Researcher: Which surface of the target does the binder cover? The target is a Listeria methylated-DNA--protein-cysteine methyltransferase, and the design is a 64-residue minibinder.

Target sequence: MVDLYYDTLHFSDTVLYFAATENGLVYIGTQAEKIQSAKQNVEKMHIYKEELLAYLNGELTDFTVPLHLTATPLQMEVFQALTTIPYGETRTYTEIAAQINRPKAVRAVGTAIGRNPLLFVIPCHRVIGKNGKLTGYSGGIRMKESLLKLEKLNLNQLSF

Starting binder: EEEAKVYLERIKGKTLWIMLEPFIDEKGEKRILARVYLKGELKPIAEFIFKPENPLDEVIEALK

Backbone model:
């Protein structure tokens, strides 16, 4: 059995839980039950917390910490496509479905996006509905709004 | 169908997306298909087939 460690932080009026094994980060989200077997360990989680805090402070645009996740083949295709969305940009669900050559599977793509285990690092917050509507986010619509605003503000500051 | 395990690793200054997918070969033996991607690219830069023991270590060794 591989040991699972976690730590927490606050963002957008909620608690974020993030957990890792020796192989890397396995979860970033708002659902404590997803990591109920984890042991809190500030020291082991330090490298992940540093990057998360830097991202949330507008100081990091690309994560470098190791990741370890489990995904179906469809989820893998979707998550890879999400990682191609540049910081400060957005795509629609339809655009992601087309990018992975599954244009008729928009609903399945949306389901896969909603099952993203690694908020921020796999940037599902950058996927929006038609007409720019924020249709869902596992961390809540307020968090999605905050992340999009954060990235837009930081990108404007860097564009000098 | 069995889920793939996905790792992001830094090797030689590059961030790599490593997908490990279990399968049963034509002789009925358990195997791991390893596909390696540069982060943000949808085409793998390498593929390997390993036995299921320590497949991530095998990929890292092969990429050195």
């Amino acid at each position: 059995m591989v040991d699972l460690y976690y730590d927490t932080l606050h963002f957008s009026d909620t608690v974020l839980y993030f957990a890792a094994t020796e192989n890397g980060l396995v979860y970033i989200g708002t659902q404590a039950e997803k990591i109920q077997s984890a042991k809190q360990n500030v020291e082991k989680m330090h490298i992940y917390k540093e990057e998360l805090l830097a991202y949330l402070n507008g100081e990091l645009t690309d994560f470098t910490v190791p990741l370890h996740l489990t995904a179906t083949p469809l989820q893998m295709e979707v998550f890879q496509a999400l990682t191609t969305i540049p910081y400060g940009e957005t795509r629609t669900y339809t655009e992601i479905a087309a990018q992975i050559n599954r244009p008729k599977a928009v609903r399945a793509v949306g389901t896969a996006i909603g099952r993203n285990p690694l908020l921020f690092v796999i940037p599902c917050h950058r996927v929006i509905g038609k007409n720019g509507k924020l249709t869902g986010y596992s961390g809540g619509i307020r968090m999605k709004e905050s992340l999009l605003k954060l990235e837009k503000l930081n990108l404007n500051q860097l564009s000098f | 169908e069995e889920e793939a395990k996905v790792y992001l690793e830094r090797i030689k200054g590059k961030t790599l997306w490593i997908m490990l997918e279990p399968f049963i070969d034509e002789k009925g033996e358990k195997r791991i298909l390893a596909r390696v991607y540069l982060k943000g690219e949808l085409k793998p830069i390498a593929e390997f087939i390993f036995k299921p023991e320590n497949p991530l270590d095998e990929v890292i060794e092969a990429l050195k």

Modeller: The site is a stretch of beta strand with its adjoining loops and nearby helices. Nothing here is measured in a lab: the structures are computed, and each effect is judged from the predicted interface. Every candidate is compared with the parent sequence, the best design so far.

Researcher: What does the binder mutation T15→Q do?

Modeller: Predicted binding is about the same. The starting binder has no reliable placement on the target. Here Q15, in its second strand, hydrogen-bonds to the backbone of target F63, but the mutation is not kept.

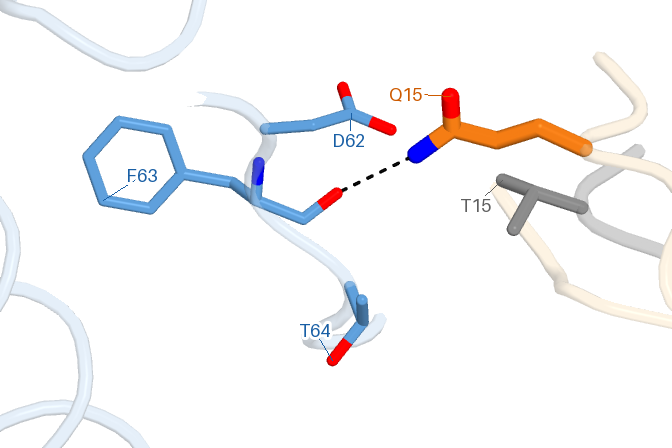
T15→Q, with the old side chain gray, the new one orange, and target D62, F63 and T64 blue. Dashes in these pictures mark polar contacts in a single prediction; a bond that most other predictions lack is treated as absent in the text.

Researcher: And E3→K, in the binder's opening loop?

Modeller: The model finds it about as likely to bind. The charge reverses, but neither version settles on the target, and the parent sequence stays.

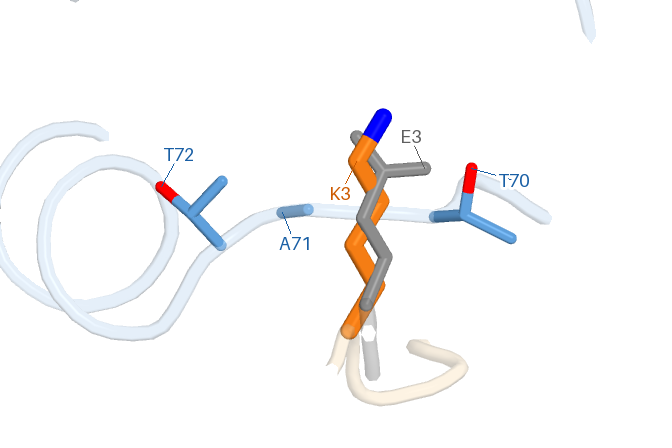
E3→K with target T70, A71 and T72.

Researcher: What about M19→R, in the second strand?

Modeller: The prediction hardly moves. Trading a hydrophobic side chain for a long cationic one leaves the placement uncertain, so methionine remains.

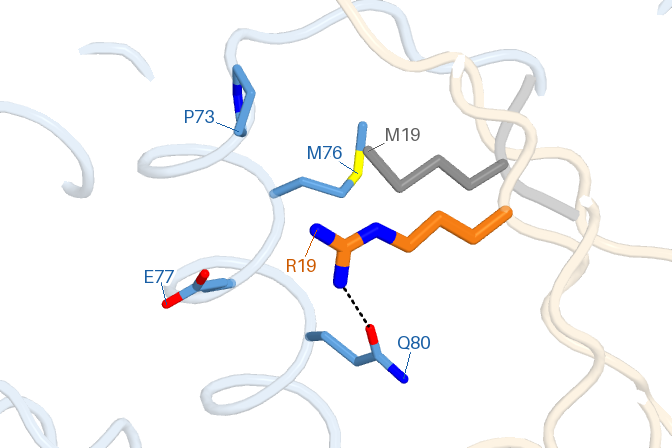
M19→R with target P73, M76, E77 and Q80.

Researcher: How does R10→E fare?

Modeller: It makes no real difference to predicted binding. The glutamate, on the binder's first strand, finds no consistent partner on the target and is not adopted.

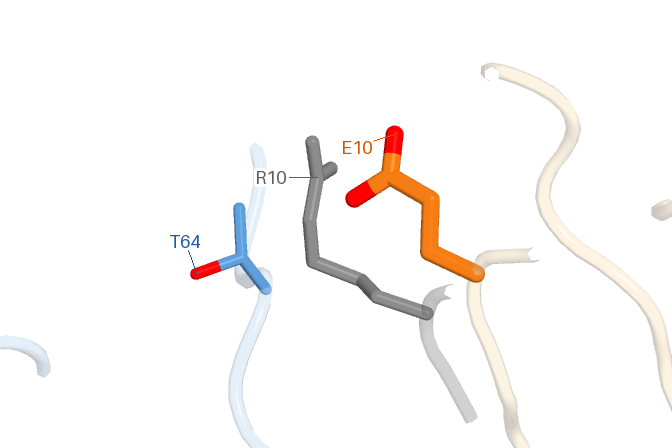
R10→E with target T64.

Researcher: And W17→L?

Modeller: This candidate is predicted to bind worse and is dropped. Leucine gives the second strand less surface to bury than tryptophan, which may matter, but neither version docks clearly enough to show it.

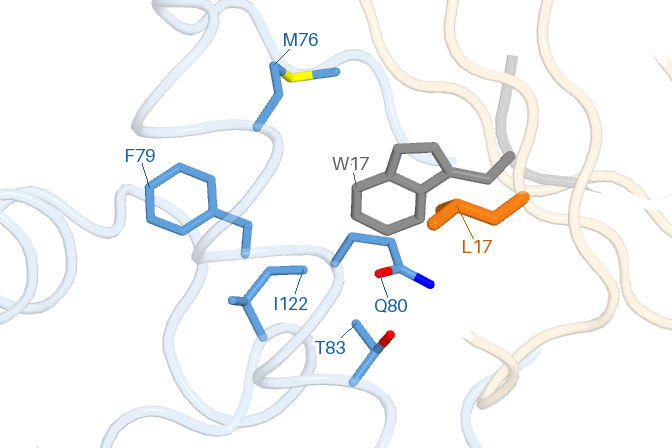
W17→L with target M76, F79, Q80, T83 and I122.

Researcher: What happens with Y7→K?

Modeller: By the model, it is less likely to bind, so tyrosine stays. A flexible, charged chain replaces an aromatic ring on the first strand, with no dependable contacts to explain the loss.

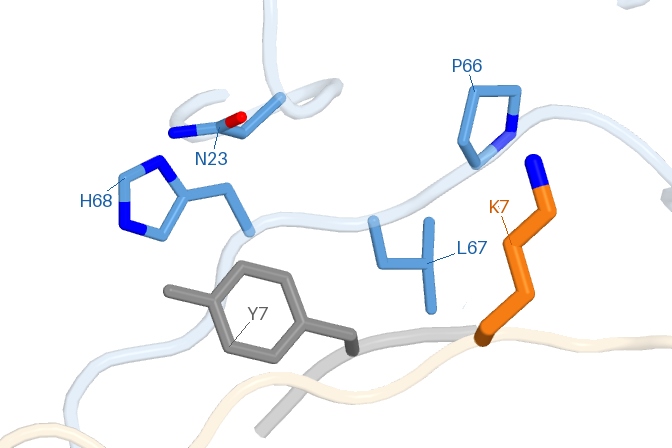
Y7→K with target N23, P66, L67 and H68.

Researcher: And next door, V6→D?

Modeller: It is predicted to bind worse and is set aside. Valine suits beta strands and aspartate generally does not, so the strand may suffer, though both placements are too uncertain to confirm that.

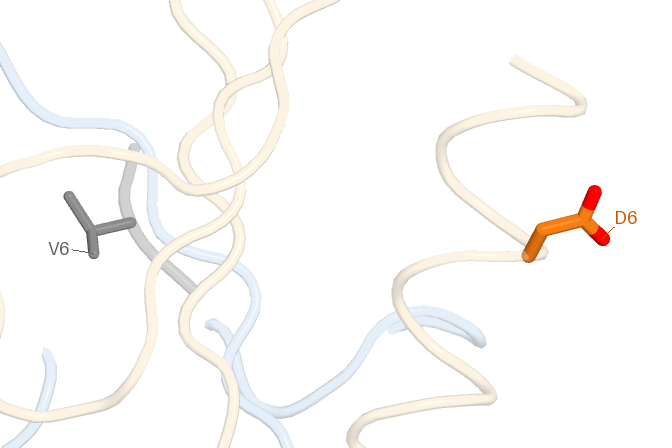
V6→D, with the old binder overlaid on the new pose and no target residue close enough to draw.

Researcher: What does K5→E do?

Modeller: The design becomes far more likely to bind, by the model, and is the new parent sequence. The binder now has a defined position, with E5 on its first strand hydrogen-bonding to target H68. A carboxylate can accept a hydrogen bond from histidine, which lysine's ammonium group cannot, and that plausibly helps align the binder with the target's strand.

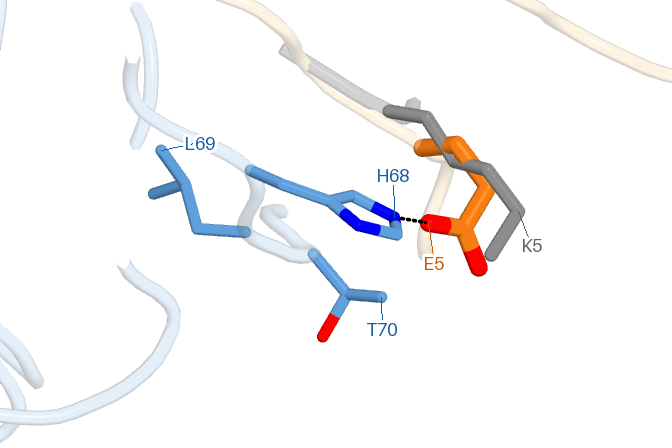
K5→E with target H68, L69 and T70.

Researcher: On that background, what about K27→N?

Modeller: Expected binding is essentially unchanged. Neither residue at this loop position keeps in touch with the target, and lysine is retained.

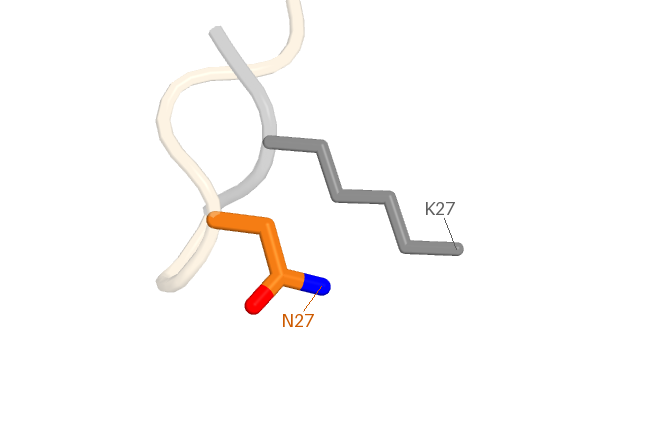
K27→N, with no target residue near enough to show.

Researcher: And E1→D?

Modeller: It is predicted to bind about equally well, so E1 stays. The binder's first residue only grazes target T72 and L74, and the shorter aspartate grazes just T72, so little seems to depend on it.

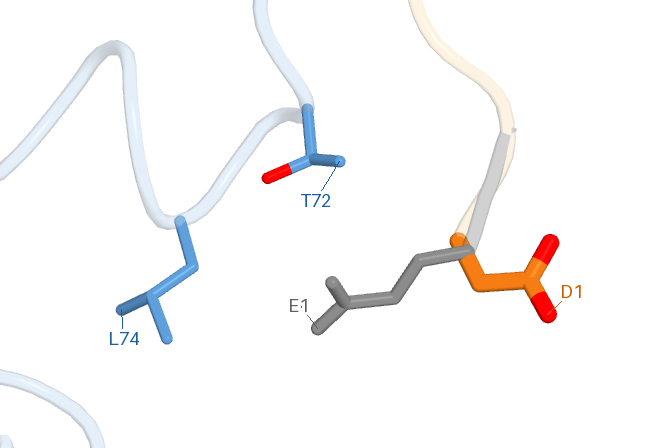
E1→D with target T72 and L74.

Researcher: How does Y7→S compare?

Modeller: It is predicted to bind far worse and is discarded. In the parent sequence, binder Y7 lies against target N23 and H68 and hydrogen-bonds to H68. With serine, the binder loses its defined placement. Serine keeps a hydroxyl and lysine had length, yet both fall short, suggesting that the ring matters.

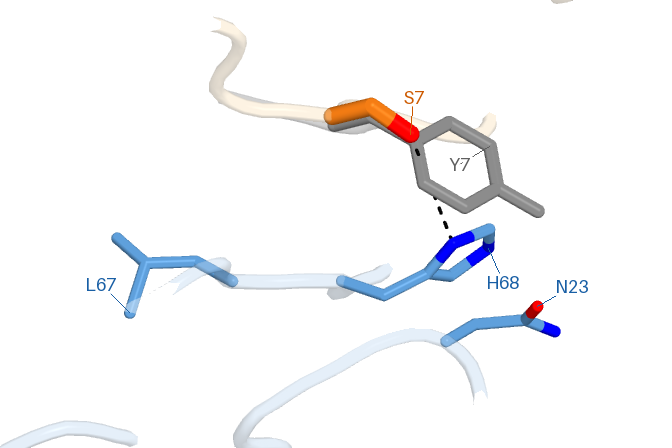
Y7→S with target N23, L67 and H68.

Researcher: What does M19→R do with E5 present?

Modeller: Now it is predicted to bind better, and it joins the parent sequence. Like methionine, arginine rests against target P73 and M76, but it adds a hydrogen bond to the backbone of target A71. Its hydrocarbon stem can supply packing while its tip donates the bond. It probably made no difference earlier because the binder was not yet seated.

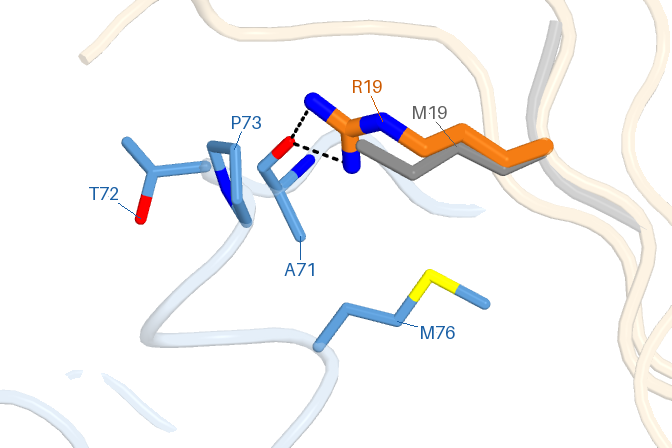
M19→R with target A71, T72, P73 and M76.

Researcher: And E3→K on this parent sequence?

Modeller: The model makes it less likely to bind, so it is not kept. Either residue touches target A71, but contacts shift elsewhere. Binder E5 loses its hydrogen bond to target H68, while binder V6 and W17 come away from target L69 and M76, respectively. Binder R19 and Y37 gain contact with target Q80, and binder K39 forms a salt bridge with target D62, apparently without making up the loss.

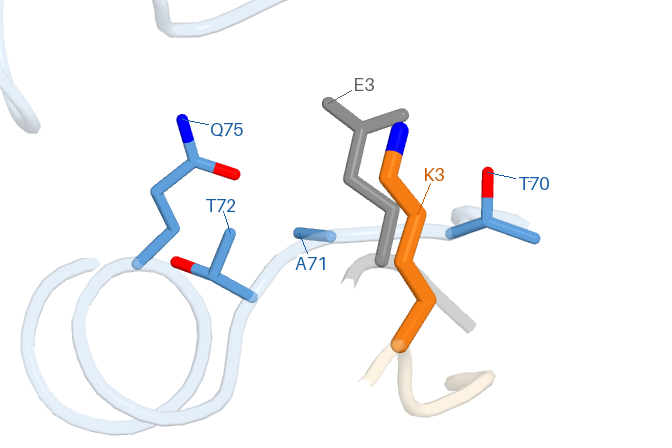
E3→K with target T70, A71, T72 and Q75.

Researcher: What about the uncharged E3→Q?

Modeller: This candidate is predicted to bind far worse, and glutamate stays. Contact with target A71 persists, and the same new contacts with target Q80 and D62 appear. However, binder W17 leaves target M76, and binder R19 loses both its bond to the target's A71 backbone and its packing against P73. Displacing R19 may be the larger cost, though position 3's own contacts do not explain the shift.

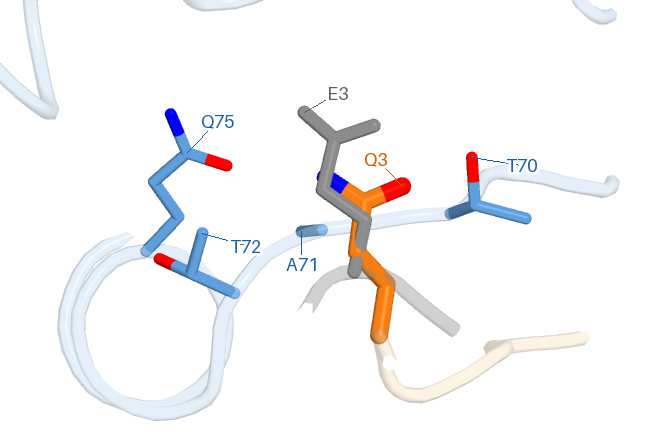
E3→Q with target T70, A71, T72 and Q75.

Researcher: How does E9→R turn out?

Modeller: It is more likely to bind, by the model, and is carried forward. Glutamate at this first-strand position only brushes target N23 and P66. Arginine packs against both and hydrogen-bonds to the N23 backbone. Its longer reach and ability to donate to a carbonyl are the likely advantages.

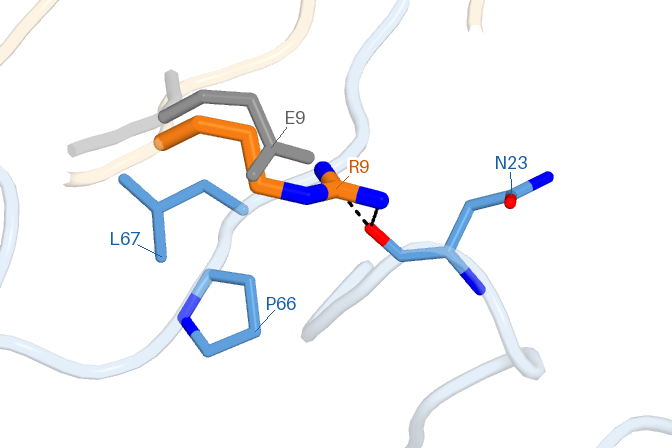
E9→R with target N23, P66 and L67.

Researcher: With R9 in the binder, what does E3→K do?

Modeller: Predicted binding holds about level, and the parent sequence stands. Lysine touches target T72 as well as A71, and binder W17 gains contact with target L69. Meanwhile binder V6 leaves L69, and binder Y7 and W17 lose their hydrogen bonds to target H68 and Q80, respectively. A negative charge at position 3 therefore seems dispensable in this background.

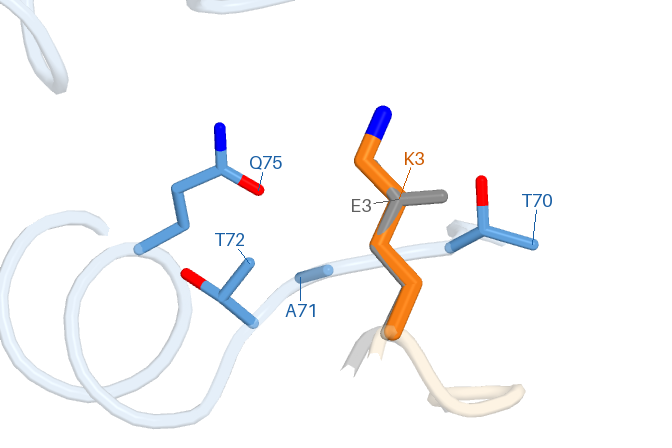
E3→K with target T70, A71, T72 and Q75.

Researcher: And T15→Q in this setting?

Modeller: It is about as likely to bind, by the model, so threonine stays. Threonine has no lasting target contact, whereas glutamine again bonds to the backbone of target F63. Binder L56, however, loses touch with target N23. That loss, or the cost of stripping water from glutamine, may cancel the gain.

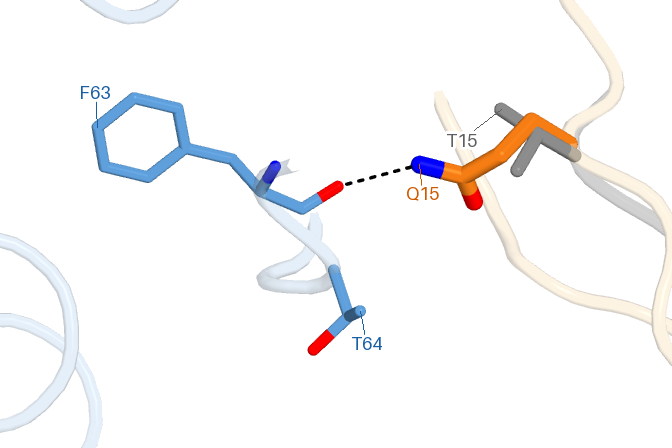
T15→Q with target F63 and T64.

Researcher: Which design comes out best overall?

Modeller: The one carrying K5→E + M19→R + E9→R. It is predicted to bind far better than the start, with a confidently modelled interface.

Its sequence is: EEEAEVYLRRIKGKTLWIRLEPFIDEKGEKRILARVYLKGELKPIAEFIFKPENPLDEVIEALK

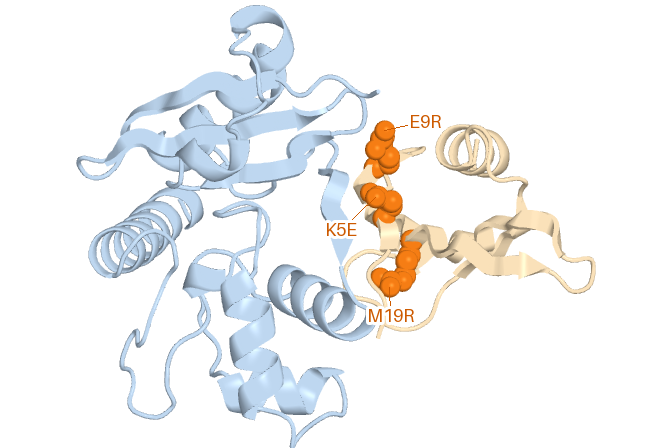
The whole final complex, with the target pale blue, the binder pale orange and the side chains that differ from the start as orange spheres.

Researcher: So what does this target want from a binder?

Modeller: The predictions favor strand pairing, with the backbones of binder A4, V6 and L8 bonded to target A71, L69 and L67, respectively. Along that binder strand, they favor an acceptor such as glutamate at 5 and an aromatic tyrosine at 7, both engaging target H68, with a strand-forming hydrophobic residue at 6. Once the binder is seated, long donors such as arginine at 9 and 19 combine packing with bonds to the target backbone at N23 and A71. A large aromatic at binder position 17 covers the target helix at M76, F79, Q80 and T83.

The predictions argue against removing the rings at binder positions 7 and 17, or placing aspartate at 6. Glutamate is the safest choice at 3, where replacements can disturb contacts elsewhere. The mutations tried at 1, 10, 15 and 27 bring no predicted benefit, even when one adds a hydrogen bond.